# Nanobody variants against a bacterial BrnT family toxin

Target, a BrnT family toxin: MHFEWDDSKSETYFRQRGFDFAYAARTFFDPNRLVQADNRRCYGEDRYQLMGMIQQRLFVGVYTPRHDAIRIISARKANQREINRYENSTLDH

Starting nanobody, numbered sequentially along the chain: EVQLVESGGGVVQPGGSLRLSCAASGFTVSSYWMSWVRQAPGKGPEWVSRISRDGGSIYYADSVKGRFTISRDNSKNTLYLQMNSLRPEDTALYYCAREAGTRSSLTIKSSQGTLVTVSS

This is the structural model for those sequences.
Amino acid sequence: MHFEWDDSKSETYFRQRGFDFAYAARTFFDPNRLVQADNRRCYGEDRYQLMGMIQQRLFVGVYTPRHDAIRIISARKANQREINRYENSTLDH
Amino acid sequence: EVQLVESGGGVVQPGGSLRLSCAASGFTVSSYWMSWVRQAPGKGPEWVSRISRDGGSIYYADSVKGRFTISRDNSKNTLYLQMNSLRPEDTALYYCAREAGTRSSLTIKSSQGTLVTVSS
Repeated sequence: MHFEWDDSKSETYFRQRGFDFAYAARTFFDPNRLVQADNRRCYGEDRYQLMGMIQQRLFVGVYTPRHDAIRIISARKANQREINRYENSTLDH
Repeated sequence: EVQLVESGGGVVQPGGSLRLSCAASGFTVSSYWMSWVRQAPGKGPEWVSRISRDGGSIYYADSVKGRFTISRDNSKNTLYLQMNSLRPEDTALYYCAREAGTRSSLTIKSSQGTLVTVSS
């Protein structure tokens, strides 16, 4: 599985948020991840939101598919509403 | 072609031990960060251990510290996970992974996995 990103943005995330995009890429390995289209604005390309766990922490990332790679655009720790939604999806019948 | 083939999984009683192996071909294990990852049913993936290229940096998840040991044998091009004092919560699919990247990219190649079941 191949990931790419803007290096300077990832470095800024590490300094400001305590994680970089190499770390955030691990959310894609959560089998219970939630994915939805990101229709909040027009980008000229398809963008998606992913909620996925790394160990015991839920993250929300924005990405776009590219050729043989996944381009990570942004990532953050999930808020409580998002945690509740994720947990409810794992309890659905 | 790059291949990772794991073995050593099985059923073991609580308190028991297992050693997992991950045989690599198409690359040298000491040239990459190597990892053991586990996935329990209904849970997210957990990186239980990572080892640096030169072996100078080793990480363990808090849930396995003091019980699991990552190692490698460069003559056999093989990564190991020694799992001692096994508990029912260690039951999972275990796989190894090779990590390669630049400042702006990451590639993860993983094995298919071997099942470890800890039950009486």

All structures are predicted, and every binding outcome is inferred from them rather than measured.

## R to Y at position 50, R to S at position 103

The binder bearing these edits is predicted to stick far worse than the starting design. Binder R50 originally sits near the like-charged target R26, while binder R103 forms a salt bridge with target D7. The variant has no reliable pose, so losing that bridge may outweigh any relief from repulsion.

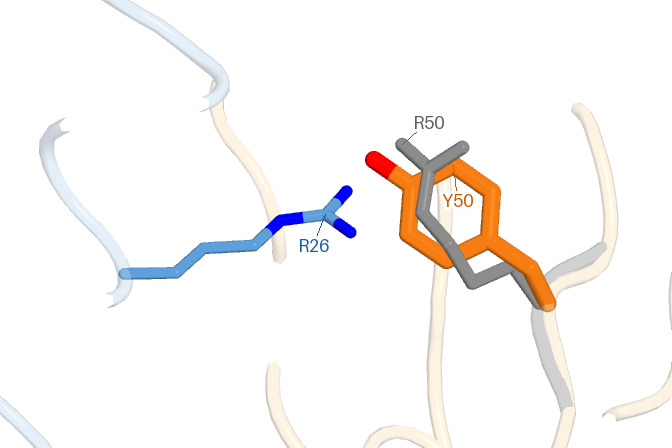
R to Y at position 50 near target R26, overlaid on the earlier pose, with the old side chain gray, the new orange and the target blue. Only one of the repeated predictions is pictured each time, with dashes for its possible hydrogen bonds; a bond that most other predictions lack is treated as absent in the text.

## R to K at position 50, L to F at position 106

These edits likely give a far poorer binder. Binder L106 pairs its backbone with target F3 and rests against W5 and A22, but the variant cannot be placed confidently. Lysine preserves the charge at 50, so crowding by phenylalanine is a plausible cause, although neither edit is isolated.

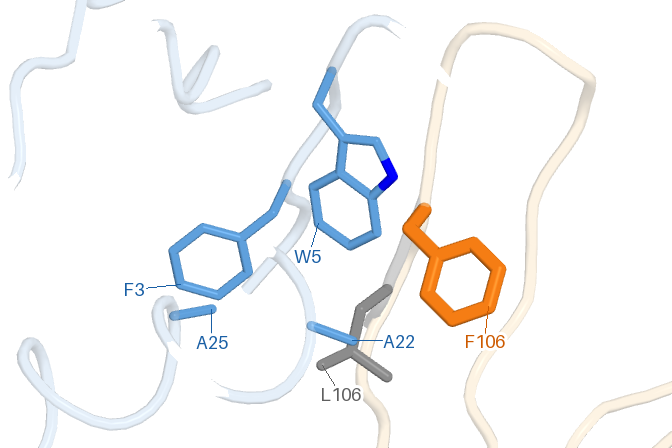
L to F at position 106, with target F3, W5, A22 and A25.

## S to D at position 104, T to M at position 107

This pair makes predicted binding much weaker. Binder S104 shares a backbone hydrogen bond with target W5 and lies against D7, while binder T107 hydrogen-bonds to target H2. No dependable pose remains, perhaps because position 104 has little room for a larger side chain.

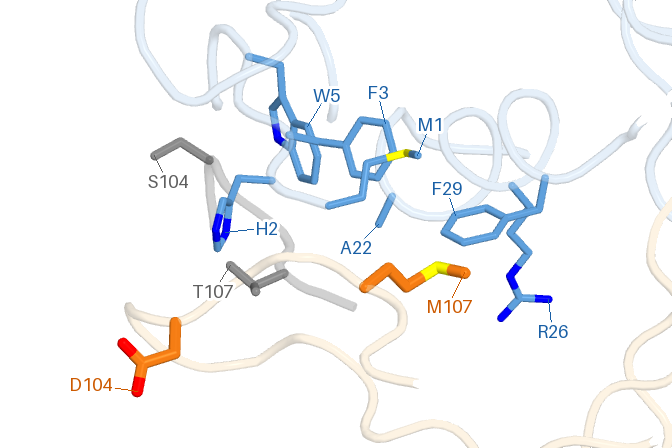
M107 and D104 overlaid on the earlier pose, with target residues including H2 and W5.

## E to D at position 99, L to A at position 106

With these edits, the target is expected to find the binder a far looser partner. Binder E99 only grazes target R26, whereas L106 supplies hydrophobic packing. Alanine would remove much of that packing, which may explain the variant's uncertain placement.

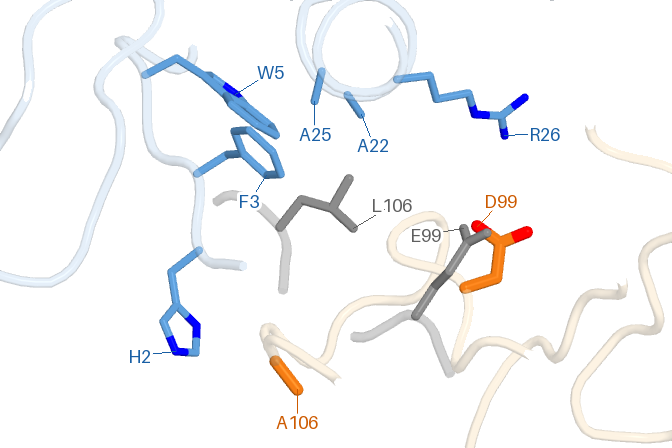
A106 and D99 overlaid on the earlier pose, with target residues including W5, A22 and R26.

## Y to R at position 59, T to E at position 107

Predicted binding goes up with this pair. Binder position 59 loses its hydrogen bond to target Q55, and position 107 trades its bond to target H2 for light contact with M1 and H2. Elsewhere, binder G44 gains a backbone hydrogen bond with Q55, which may compensate. Neither edit can be credited alone, and both enter the working design.

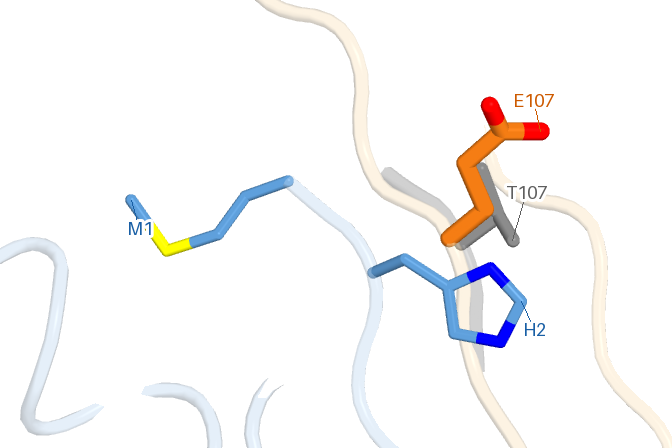
T to E at position 107, with target M1 and H2.

## R to I at position 103

Modelled affinity after this edit is sharply reduced. In the working design, R103 makes a backbone hydrogen bond to target W5 and lies against D7, whereas the variant lacks a credible pose. This single edit suggests that a long, positive side chain suits the acidic D7 better than a branched hydrocarbon does.

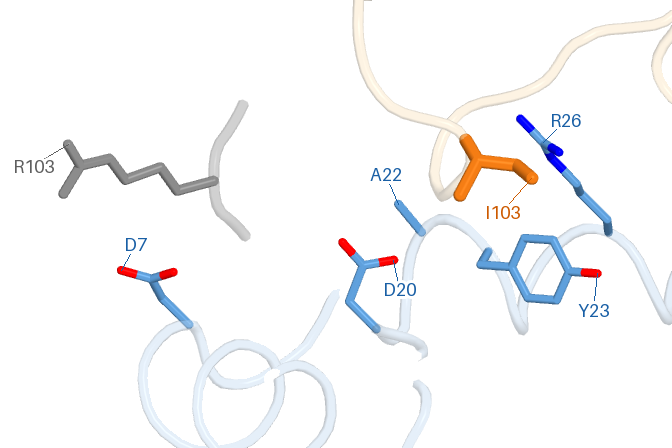
R to I at position 103 overlaid on the earlier pose, with target residues including D7 and D20.

## R to S at position 50, S to N at position 104

The binder bearing this pair is predicted to hold the target far less well than the working design. Removing the charge near target R26 again leaves no trustworthy pose. Asparagine is neutral but larger than serine, and may fit poorly against target W5 and D7.

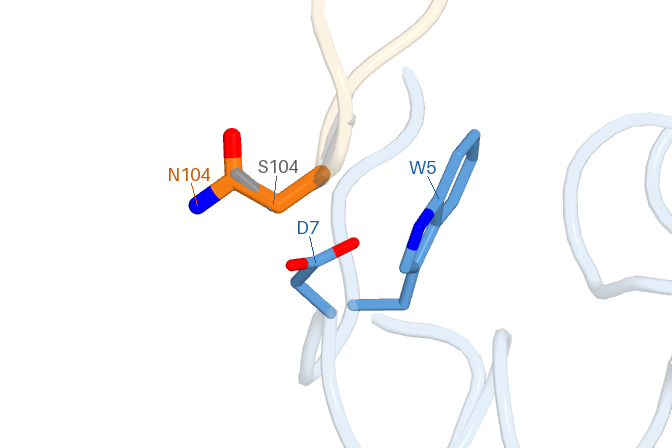
S to N at position 104, with target W5 and D7.

## G to S at position 56, S to D at position 104

This variant is likely a much poorer binder than the working design. Binder G56 has no consistent target contact, so suspicion for the unresolved pose falls on D104, which would bring extra bulk and a like charge beside target D7.

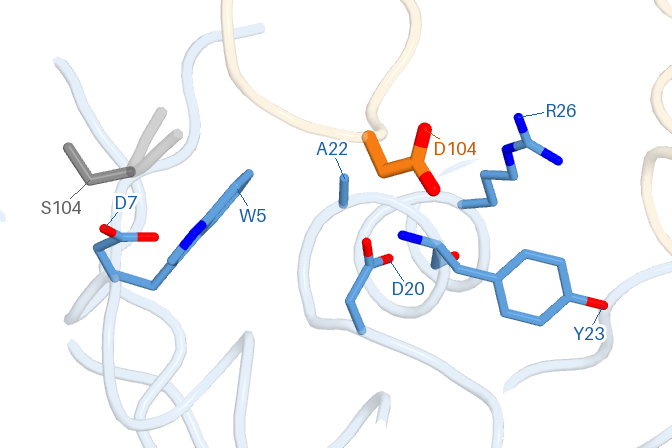
S to D at position 104 overlaid on the earlier pose, with target residues including W5 and D7.

## S to E at position 104, S to Q at position 105

These edits make computed binding far weaker. Binder S104 bonds to the backbone of target W5, and S105 brushes target F3, E4 and W5. Lengthening both side chains may disturb this close approach, and no convincing pose emerges.

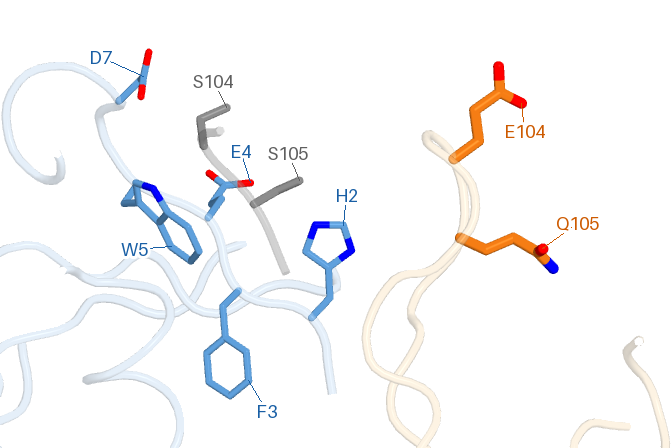
E104 and Q105 overlaid on the earlier pose, with target residues including E4, W5 and D7.

## G to Q at position 101

With this edit, the target is expected to find the binder a tighter partner. Glycine makes no lasting contact, whereas glutamine reaches target A22. The pose also shifts: binder V37 meets target F29 and binder E46 meets target P31, while binder Q39, G44 and P45 lose contacts with target P31, Q55 and D30, respectively. The gain may reflect the added packing, the shift or both. Q101 joins the working design.

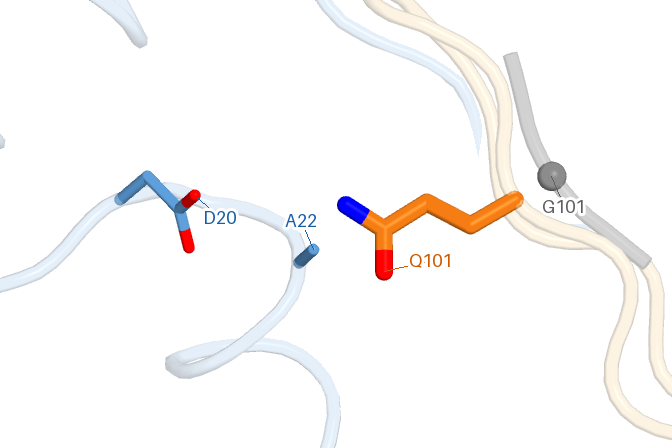
G to Q at position 101, with target D20 and A22.

## T to F at position 102, S to M at position 104

Predicted binding drops steeply with this pair. Binder T102 skims target W5, and S104 sits against target D7. Two bulky hydrophobic replacements may crowd this stretch, leaving the variant without a reliable placement.

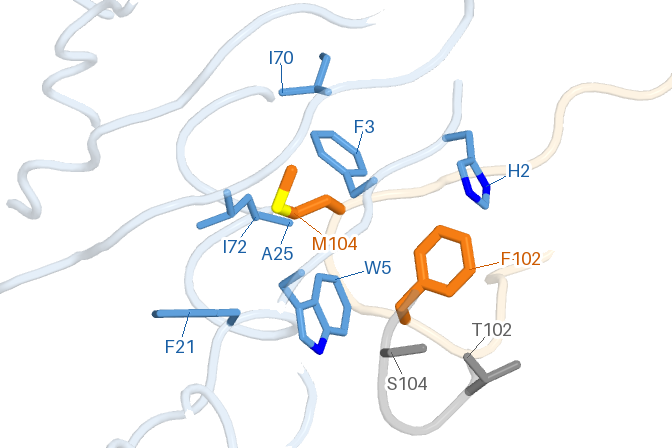
M104 and F102 overlaid on the earlier pose, with target residues including F3 and W5.

## V to F at position 29, R to Y at position 59

Modelled affinity after these edits is improved. Binder position 29 has no stable target contact before or after, and the restored Y59, like R59, only grazes target Q55. Binder I108 loses its packing against target F29. The contacts do not explain the gain, and both edits are carried forward.

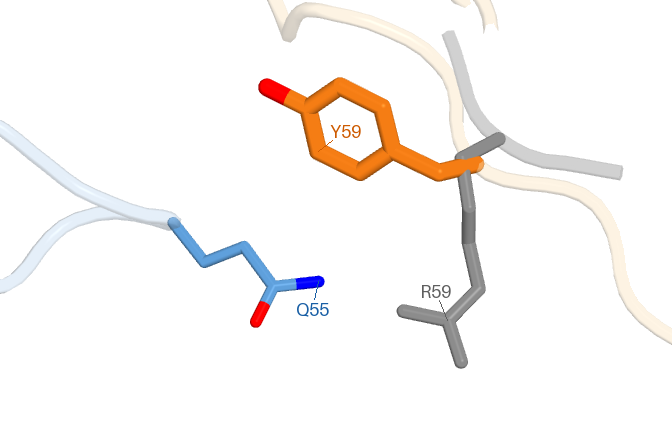
R to Y at position 59, with target Q55.

## S to M at position 104, E to M at position 107

The binder bearing both methionines is predicted to stick far worse than the working design. Binder E107 has only marginal contact with target M1 and H2, while S104 is closely engaged with target W5 and D7. The variant's pose is uncertain, plausibly because of bulk at 104.

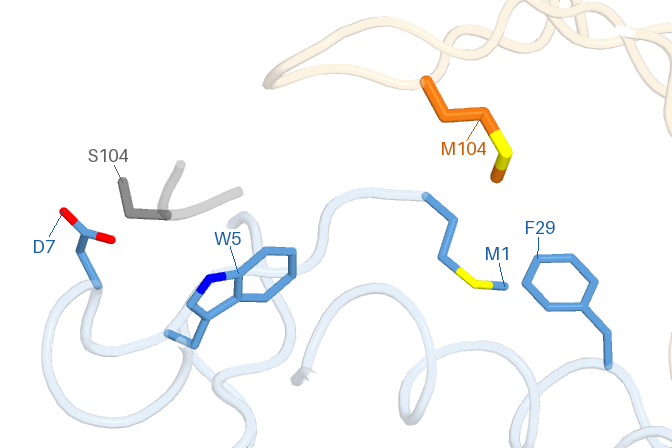
S to M at position 104 overlaid on the earlier pose, with target residues including W5 and D7.

## Q to V at position 101, L to G at position 106

These edits likely yield a far poorer binder. Binder Q101 now touches target A22 only lightly, while L106 nestles against target F3 and W5. Glycine removes that side chain and loosens the backbone, which may be why no clear pose results.

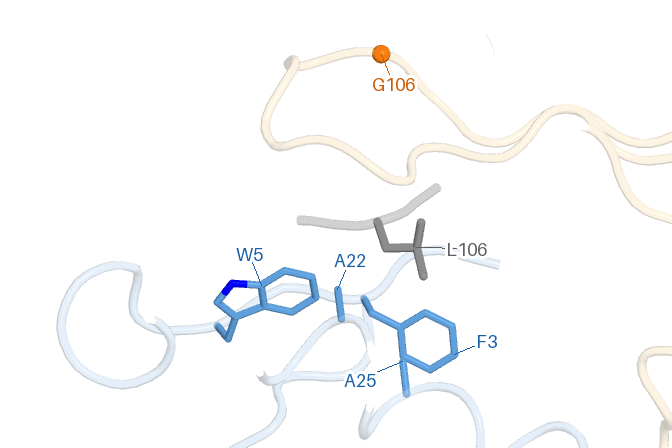
L to G at position 106, with target F3, W5, A22 and A25.

## T to L at position 102, S to R at position 104

This pair makes predicted binding much weaker. Yet binder L102 still brushes target W5, and R104 keeps the backbone bond to W5 and the packing against target D7. These unchanged contacts do not account for the loss.

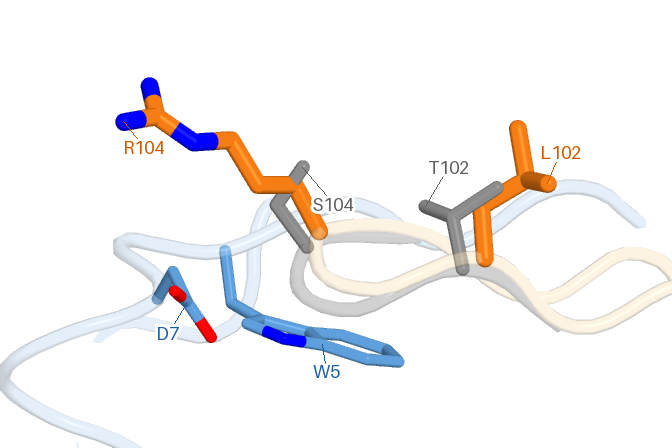
R104 and L102, with target W5 and D7.

## S to Y at position 104, L to M at position 106

With these edits, the target is expected to find the binder a much looser partner. Binder S104 and L106 pair with the backbones of target W5 and F3, respectively. A large ring and a more flexible side chain may unsettle that pairing, and the variant has no dependable pose.

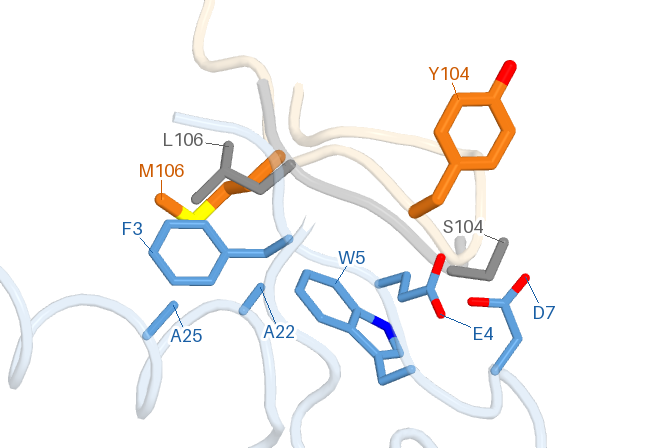
M106 and Y104, with target residues including F3, W5, D7 and A22.

## The final design and what the predictions favor

The best design carries V to F at position 29, G to Q at position 101 and T to E at position 107. It is predicted to bind far better than the start, with moderate confidence in its interface.

Final sequence: EVQLVESGGGVVQPGGSLRLSCAASGFTFSSYWMSWVRQAPGKGPEWVSRISRDGGSIYYADSVKGRFTISRDNSKNTLYLQMNSLRPEDTALYYCAREAQTRSSLEIKSSQGTLVTVSS

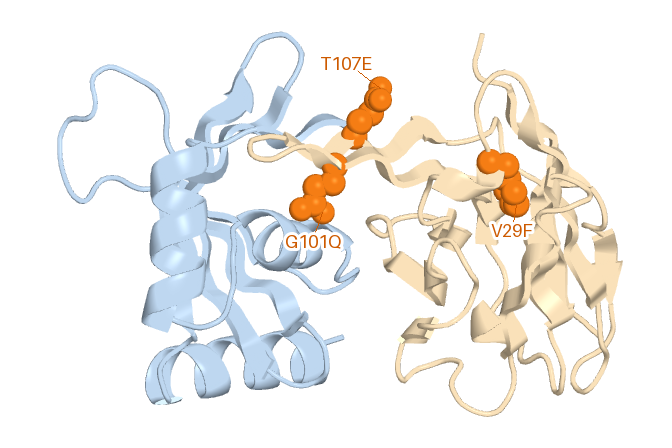
The final complex, with the target pale blue, the binder pale orange and side chains that differ from the start as orange spheres.

The predictions favor a binder loop running along the target's N-terminal segment, with backbone hydrogen bonds from binder R103 and S104 to target W5, L106 to target F3, and I108 to target M1. At a second patch, hydrophobic binder V37, P45 and W47 cover target F29, and binder K43 and E46 lie against target P31.

The preferred side chains are a positive arginine at 103 for the salt bridge to target D7, a small serine at 104, and leucine at 106 against target F3 and W5. Glutamine is favored over glycine at 101, whereas binder F29 and E107 are supported only within paired edits.

The predictions argue against isoleucine at 103. They also disfavor enlarging 104 with any charge, changing the size or shape of 106, and replacing R50 despite its like-charged neighbor, although these three cautions rest on variants that each carry a second edit.